Engineer: The surface this binder covers spans helices, strands and loops of a phosphoesterase from Ignatzschineria, mixing aromatic and aliphatic side chains with charged ones. The binder is a 69-residue minibinder.

Target sequence: MITKDYQDQKGGKILILSDSHGDVTTMIDIVAFWQKAIDVVLFLGDGAEELLEVAYIFAELPFFAVTGNNDAVIAPNSRVNFPLEQTLTLFGHRFYLTHGHIAPYAAVKAEVLTRAKKASASVALYGHLHIPEVYIDDNMRRFNPGSIAYPRGNSEPSYLILTINQDYLEYQFFNAKSHQKIEGM

Starting binder: MSKEKMLQLIDASKSEDGILYLSFFRGDGDKAVLVAEIPVDSDKGSVEDYTDEELQQLYLNYFAKQKAQ

The predicted pose of the binder on its target:
């Protein structure tokens, strides 16, 4: 118990990626760039096959993932069996992860909120929309890291870094190609 | 039936001394690679006796220990 509480107080960094759609090179570059600074990688779907390759390369990092809609369609005989939804406890926060495709496109953000509340999560992560987004409420923060490869809505290709402990959460979106901070989020 | 949720197959074996070893694999099927083998002092007999949260914490703690070296 003392060791776990210390880790939660000390905190760490979480790398969050999504929607790579076959772009293994960009995923390798992002993980390589951050590998010594981060504690865990979270992947929110639509690139499960390349995630497995990247996780093999970066064997010193823990990875968690959820399945996206194109993971099921593109590779019905795929050896990848990530869950559609997942909860995790990281640095004293309960996380809810989903790709979001189980809801109609227009309802993704509301469904994520509903399901994250049902899971008693304080942080919810989703993908699918290919647009970096953040919504902050009293009891809940919701993030979409965007797509590292195929942004929509005039957004940049992007990923997300959380700096976090049991009492603190800071977030920063980055351009997936240049690793420059995306301002104004 | 093995737990195959986030990292693929988790398996367990028990030593003569009663120590349970949890094996975490990365990859799928024939190409799965052992990434962690964690001894636990437990009365539990198999991986199915662990909750997903317990397995996730064991997995995370393994990597945290490696990083602390």
């Amino acid at each position: 118990m003392i060791t776990k509480d210390y880790q939660d107080q000390k905190g760490g960094k979480i790398l969050i990626l999504s929607d790579s759609h076959g772009d293994v090179t960009t995923m390798i570059d992002i993980v390589a760039f951050w590998q010594k600074a981060i504690d865990v990688v979270l992947f929110l779907g639509d690139g499960a096959e390349e995630l497995l390759e990247v996780a093999y390369i970066f064997a010193e990092l823990p990875f968690f993932a959820v399945t996206g809609n194109n993971d099921a369609v593109i590779a019905p005989n795929s050896r990848v069996n990530f869950p559609l939804e997942q909860t995790l406890t990281l640095f004293g926060h309960r996380f809810y992860l989903t790709h979001g495709h189980i809801a109609p496109y227009a309802a993704v953000k509301a469904e994520v909120l509903t399901r994250a509340k049902k899971a008693s999560a304080s942080v919810a992560l989703y993908g699918h929309l290919h647009i970096p987004e953040v919504y902050i409420d009293d009891n809940m923060r919701r993030f979409n890291p965007g797509s590292i490869a195929y942004p929509r809505g005039n957004s940049e290709p992007s990923y997300l870094i959380l700096t976090i402990n049991q009492d603190y959460l800071e977030y920063q979106f980055f351009n997936a190609k240049s690793h420059q901070k995306i301002e104004g989020m | 039936m093995s737990k195959e949720k986030m990292l693929q197959l988790i398996d367990a074996s028990k030593s003569e001394d009663g120590i349970l070893y949890l094996s975490f694999f990365r990859g799928d099927g024939d190409k799965a690679v052992l990434v962690a083998e964690i001894p636990v002092d437990s009365d539990k007999g198999s991986v199915e006796d662990y909750t997903d949260e317990e397995l996730q914490q064991l997995y995370l703690n393994y990597f945290a220990k490696q990083k602390a070296q």

Analyst: Every structure and outcome here is a computed prediction, and none is an experimental measurement. The binder's helix lies against the target's Pro62, Phe64 and Leu90, while its strands reach Ala55, Tyr56 and Arg79. Each design makes substitutions in the best binder so far, the reference, and is compared with it.

Engineer: Do methionine 6 to isoleucine, arginine 26 to leucine, glutamate 53 to alanine and glutamine 56 to asparagine weaken or strengthen the binder's grip?

Analyst: They weaken the predicted grip. In the reference, binder Arg26 hydrogen-bonds to the target backbone at Ala55 and Leu61, and binder Gln56 does so at Thr87. Leucine's side chain cannot form such bonds, and the shorter asparagine may not reach.

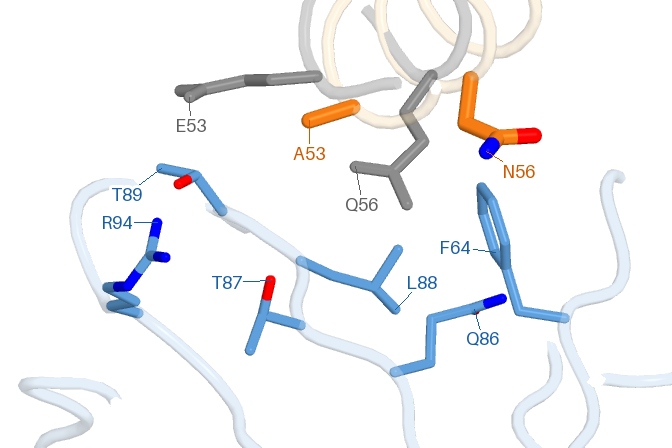
Glutamine 56 to asparagine and glutamate 53 to alanine on the reference pose, with old side chains gray, new ones orange and target residues, including Thr87 and Thr89, blue. Dashes in these pictures mark polar contacts in a single prediction; a bond that most other predictions lack is treated as absent in the text.

Engineer: Are methionine 6 to lysine, leucine 7 to aspartate and lysine 67 to phenylalanine likely to hurt the interaction?

Analyst: Yes, they are predicted to hurt it. Binder Lys67 forms a salt bridge with target Asp39 and bonds to the backbone of neighbouring Ile38. Phenylalanine can do neither, though the new charges at two lightly touching positions may also matter.

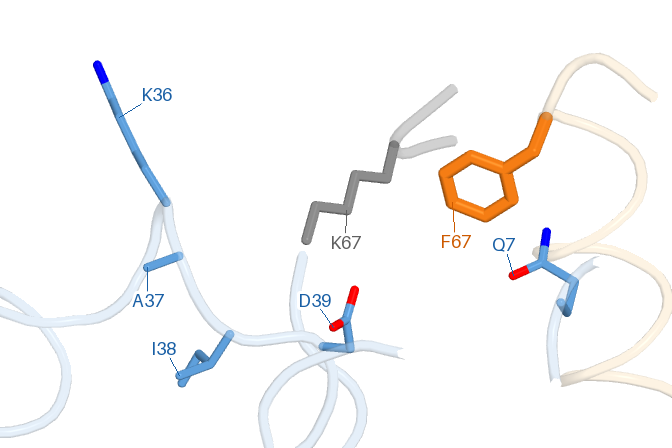
Lysine 67 to phenylalanine on the reference pose, near target Ile38 and Asp39.

Engineer: Label aspartate 28 to asparagine, glutamate 53 to arginine, phenylalanine 63 to leucine and alanine 64 to leucine as gain, loss or neutral.

Analyst: A predicted loss. Binder Phe63 rests against target Glu60, Leu61 and Pro62, which leucine may cover less well. Binder Asp28 also gives up its negative charge beside target Arg79.

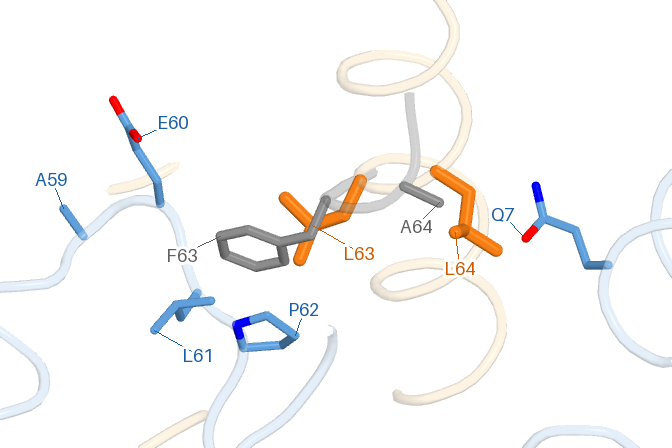
Phenylalanine 63 to leucine and alanine 64 to leucine on the reference pose, near target Gln7 and Pro62.

Engineer: With valine 33 to alanine, glutamate 53 to lysine and alanine 64 to glutamine, is binding stronger or weaker?

Analyst: Weaker, as modelled. Binder Val33 leans on target Tyr56, and alanine probably offers that ring too little surface. The other two positions only graze the target in the reference.

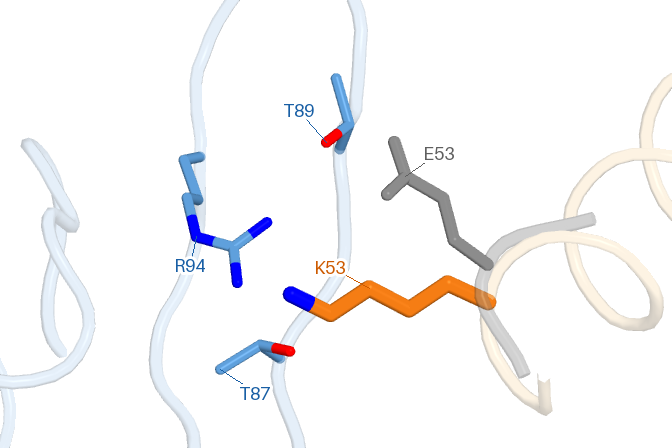
Glutamate 53 to lysine on the reference pose, near target Thr89 and Arg94.

Engineer: Do glutamate 4 to arginine, lysine 5 to tryptophan and lysine 67 to serine loosen or tighten the grip?

Analyst: They are expected to loosen it. Serine is short and uncharged, so it cannot keep the salt bridge to target Asp39. Binder Glu4 and Lys5 only brush target Asn81, but their replacements could share the blame.

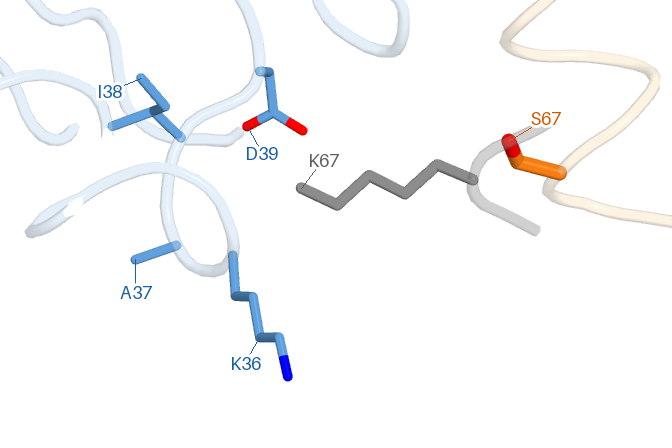
Lysine 67 to serine on the reference pose, near target Ile38 and Asp39.

Engineer: Would arginine 26 to valine, glutamine 57 to asparagine and lysine 67 to valine harm the interaction?

Analyst: Yes, the prediction is that they do. All three original residues hydrogen-bond to the target backbone, binder Gln57 doing so at Thr89. Valine lacks a polar side chain and asparagine has less reach, so several anchors may fail together.

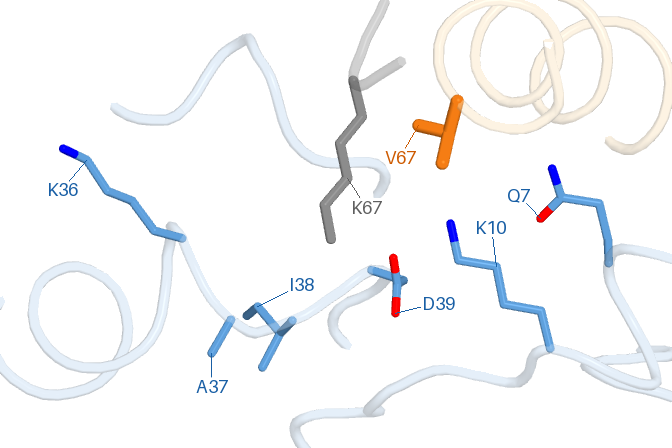
Lysine 67 to valine on the reference pose, near target Ile38 and Asp39.

Engineer: Gain, loss or neutral for lysine 5 to arginine, glutamine 8 to threonine and arginine 26 to aspartate?

Analyst: A computed loss. Binder Arg26 suits backbone carbonyls because it donates hydrogen bonds from a long, positive side chain. Short, negative aspartate seems a poor partner for the target backbone at Ala55 and Leu61.

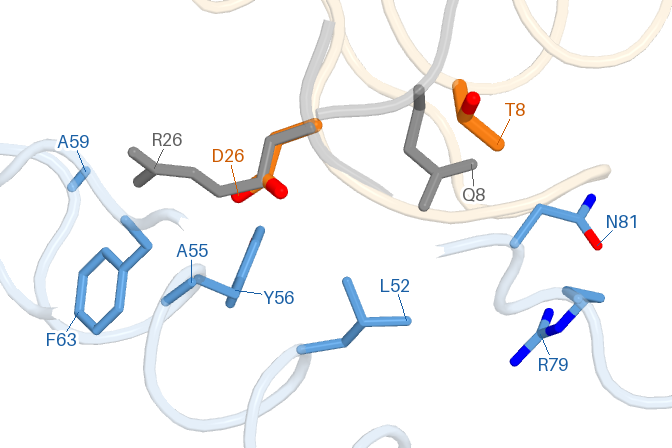
Arginine 26 to aspartate and glutamine 8 to threonine on the reference pose, near target Ala55 and Phe63.

Engineer: Stronger or weaker with leucine 7 to glutamate, arginine 26 to leucine and glutamine 56 to leucine?

Analyst: Predicted binding is weaker, so the starting binder remains the reference. The leucines presumably forfeit the bonds to target Ala55, Leu61 and Thr87, while glutamate brings a charge near target Phe63. Like the preceding variants, this one has no reliable modelled placement, leaving its new contacts unknown.

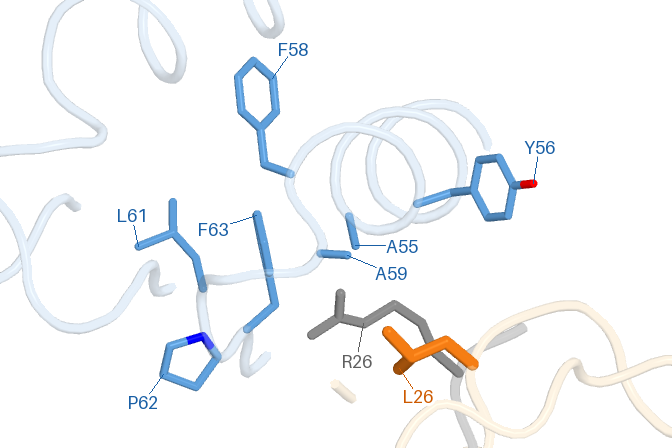
Arginine 26 to leucine on the reference pose, near target Ala55 and Leu61.

Engineer: Do lysine 5 to phenylalanine, tyrosine 21 to lysine, glycine 27 to valine and valine 33 to lysine weaken or strengthen the grip?

Analyst: They greatly strengthen the predicted grip, and all four enter the reference. Binder Lys33 keeps valine's packing against target Tyr56 and adds a hydrogen bond to its backbone, plausibly because lysine combines a long hydrocarbon stem with a polar tip. Binder Val27 meets target Arg79, whereas glycine only grazes target Leu52.

Binder Phe5 just brushes target Phe64, and position 21 makes no lasting contact before or after. The pose also shifts, bringing binder Met6 against target Pro83 and Gln86, and binder Leu7 against target Leu51. No single substitution can take the credit.

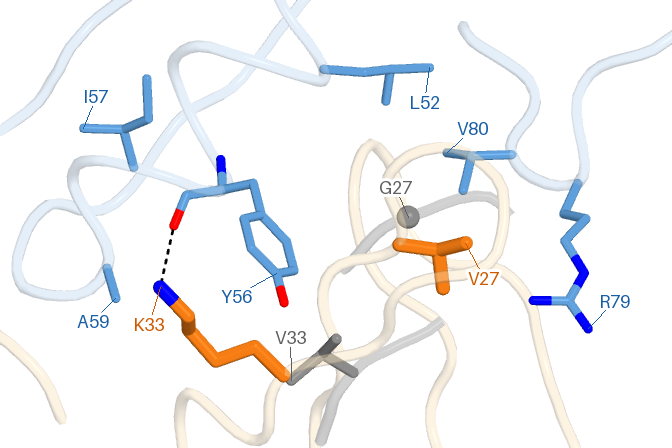
Valine 33 to lysine and glycine 27 to valine, with target Tyr56 and Arg79.

Engineer: Are methionine 6 to phenylalanine, leucine 7 to proline and leucine 9 to phenylalanine likely to hurt the interaction?

Analyst: No, they are predicted to help, and this design becomes the reference. Binder Phe6 trades methionine's contacts with target Phe64, Ala65 and Gln86 for Arg79, Asn81 and Phe82, keeping Pro83. Binder Pro7 retains leucine's contacts with target Leu51, Phe63 and Phe82, adding Ala55 and Phe64.

Binder Phe9 reaches target Arg79 where leucine has no steady partner, and binder Arg26 gains packing against target Tyr56. Flat rings may suit the target's Arg79 loop, and proline may stiffen the binder's own loop, but their contributions cannot be separated.

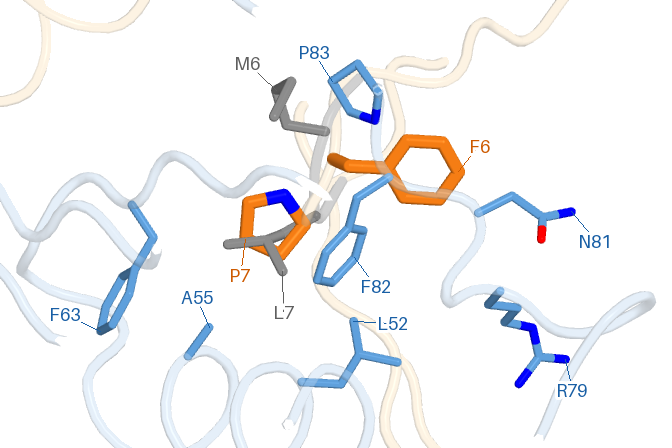
Methionine 6 to phenylalanine and leucine 7 to proline, with target Phe63, Arg79, Phe82 and Pro83.

Engineer: Label arginine 26 to phenylalanine, alanine 32 to arginine and phenylalanine 63 to arginine as gain, loss or neutral.

Analyst: A large predicted loss. In the reference, binder Arg26 bonds to the target backbone at Ala55, Phe58 and Leu61, which a phenyl ring cannot do. Arginine at binder position 63 probably also disturbs the packing against target Pro62.

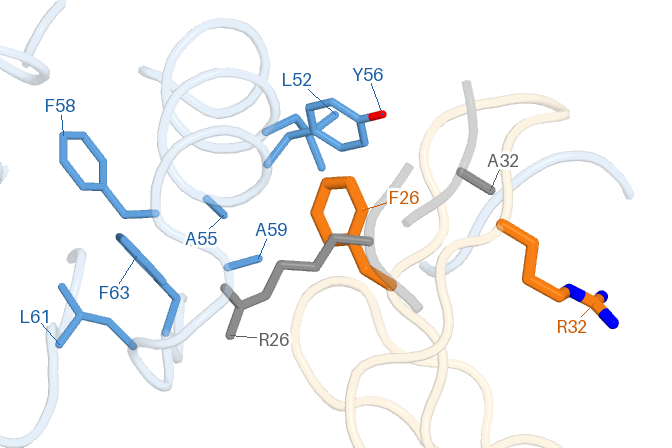
Arginine 26 to phenylalanine and alanine 32 to arginine, with target Ala55, Tyr56 and Leu61.

Engineer: Stronger or weaker with phenylalanine 6 to tyrosine, glycine 29 to alanine, lysine 33 to phenylalanine and phenylalanine 63 to threonine?

Analyst: Much weaker, as computed. The hydrogen bond to target Tyr56 is probably lost, and threonine is small for the stretch from target Glu60 to Pro62. Whether the added hydroxyl at binder position 6 matters is unresolved.

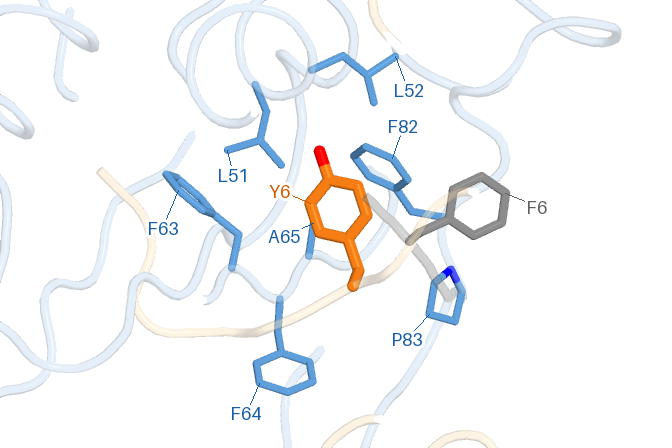
Phenylalanine 6 to tyrosine on the reference pose, near target Phe82 and Pro83.

Engineer: Do proline 7 to valine, phenylalanine 9 to valine, phenylalanine 63 to isoleucine and lysine 65 to leucine loosen or tighten the grip?

Analyst: They loosen the modelled grip sharply. Branched side chains replace the proline beside target Phe82 and the rings against target Arg79 and Pro62. All the replacements are nonpolar, which suggests that shape matters as well as hydrophobicity.

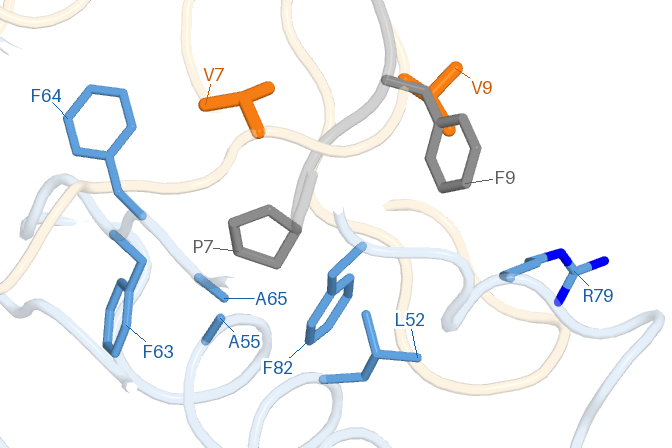
Proline 7 to valine and phenylalanine 9 to valine on the reference pose, near target Arg79 and Phe82.

Engineer: Would phenylalanine 6 to lysine, phenylalanine 9 to tyrosine and lysine 65 to isoleucine harm the interaction?

Analyst: Yes, severely, according to the prediction. Both phenylalanines lie against target Arg79, so a lysine at position 6 may lose packing and meet a like charge. Binder Lys65 has no steady contact that would explain the result.

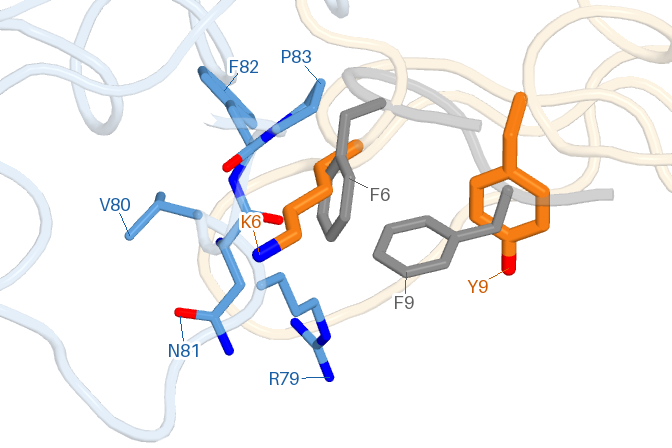
Phenylalanine 6 to lysine and phenylalanine 9 to tyrosine on the reference pose, near target Arg79 and Phe82.

Engineer: Gain, loss or neutral for phenylalanine 6 to methionine, lysine 31 to isoleucine, glutamine 57 to glycine and leucine 60 to tyrosine?

Analyst: A large computed loss. Binder Leu60 nestles among target Pro62, Phe64 and Leu90, where tyrosine may be too bulky. Glycine likely drops the bond to target Thr89 and destabilizes the binder's helix. The other substitutions could disturb packing at target Phe82 and Tyr56.

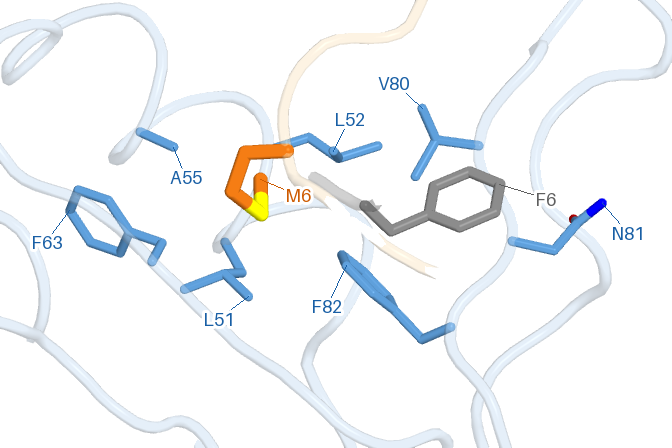
Phenylalanine 6 to methionine, with target Asn81 and Phe82.

Engineer: Stronger or weaker with proline 7 to asparagine, phenylalanine 63 to tyrosine and lysine 67 to glutamine?

Analyst: Far weaker in the prediction. Asparagine puts a polar group where binder Pro7 sits among target Leu51, Phe63 and Phe82, probably a poor match. Uncharged glutamine cannot keep the salt bridge to target Asp39, and the effect of tyrosine's hydroxyl near target Pro62 is unclear.

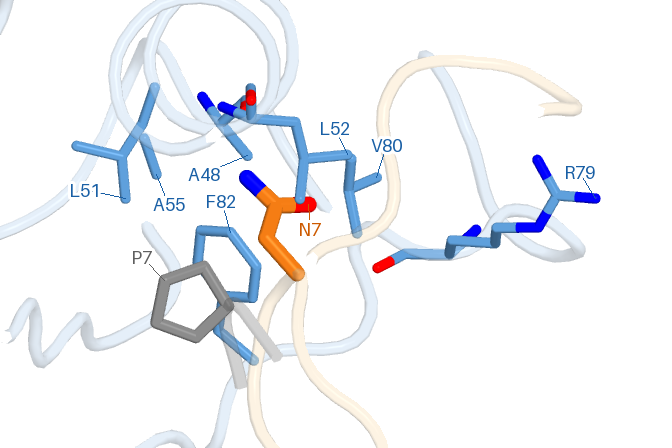
Proline 7 to asparagine on the reference pose, near target Leu51, Ala55 and Phe82.

Engineer: Do phenylalanine 6 to histidine, lysine 33 to tyrosine, leucine 60 to phenylalanine and phenylalanine 63 to methionine weaken or strengthen the grip?

Analyst: They greatly weaken the predicted grip. Packing partners of target Phe82, Tyr56 and Pro62 change at once, and a ring at binder position 60 may again crowd its site. No design made from this reference settles into a dependable pose, so these explanations are inferred from the reference's contacts.

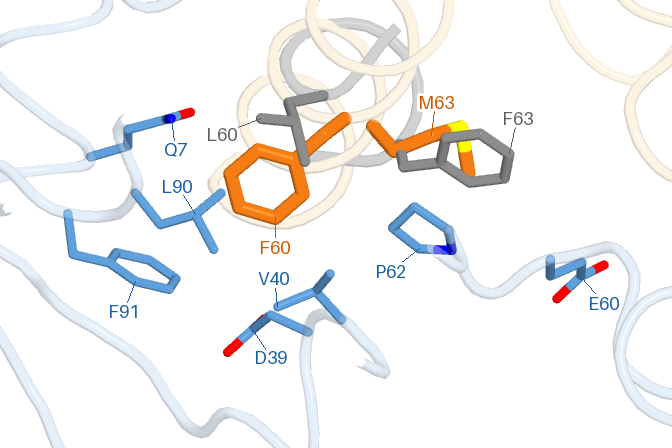
Leucine 60 to phenylalanine and phenylalanine 63 to methionine, with target Glu60, Pro62 and Leu90.

Engineer: Which design is best overall?

Analyst: The current reference, which carries Phe5, Lys21, Val27 and Lys33 together with the later Phe6, Pro7 and Phe9. It is predicted to bind far better than the starting binder, and its interface is modelled with confidence.

Final binder: MSKEFFPQFIDASKSEDGILKLSFFRVDGDKAKLVAEIPVDSDKGSVEDYTDEELQQLYLNYFAKQKAQ

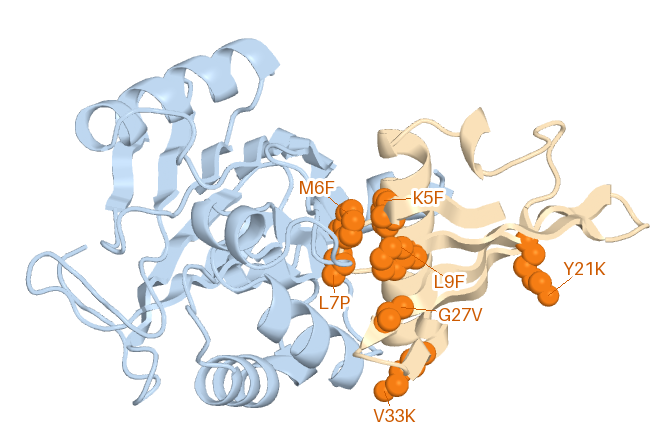
The whole final complex, with the target pale blue, the binder pale orange and the side chains that differ from the start as orange spheres.

Engineer: What does this target want from a binder?

Analyst: The predictions favor long polar side chains that reach the target's backbone: binder Arg26 for Ala55, Phe58 and Leu61, binder Lys33 for Tyr56, and binder Gln56 and Gln57 for Thr87 and Thr89. Binder Lys67 supplies a positive charge for target Asp39.

They also favor closely fitted nonpolar packing, with binder Phe6 and Phe9 against the target's Arg79 loop, binder Pro7 beside target Leu51 and Phe82, and binder Leu60 and Phe63 around target Pro62.

They argue against nonpolar or acidic residues at binder position 26, uncharged ones at 67, polar ones at 7, rings at 33 or 60, and replacing the phenylalanine at 6 or 63. Every design changes several residues together, so each of these preferences remains an inference.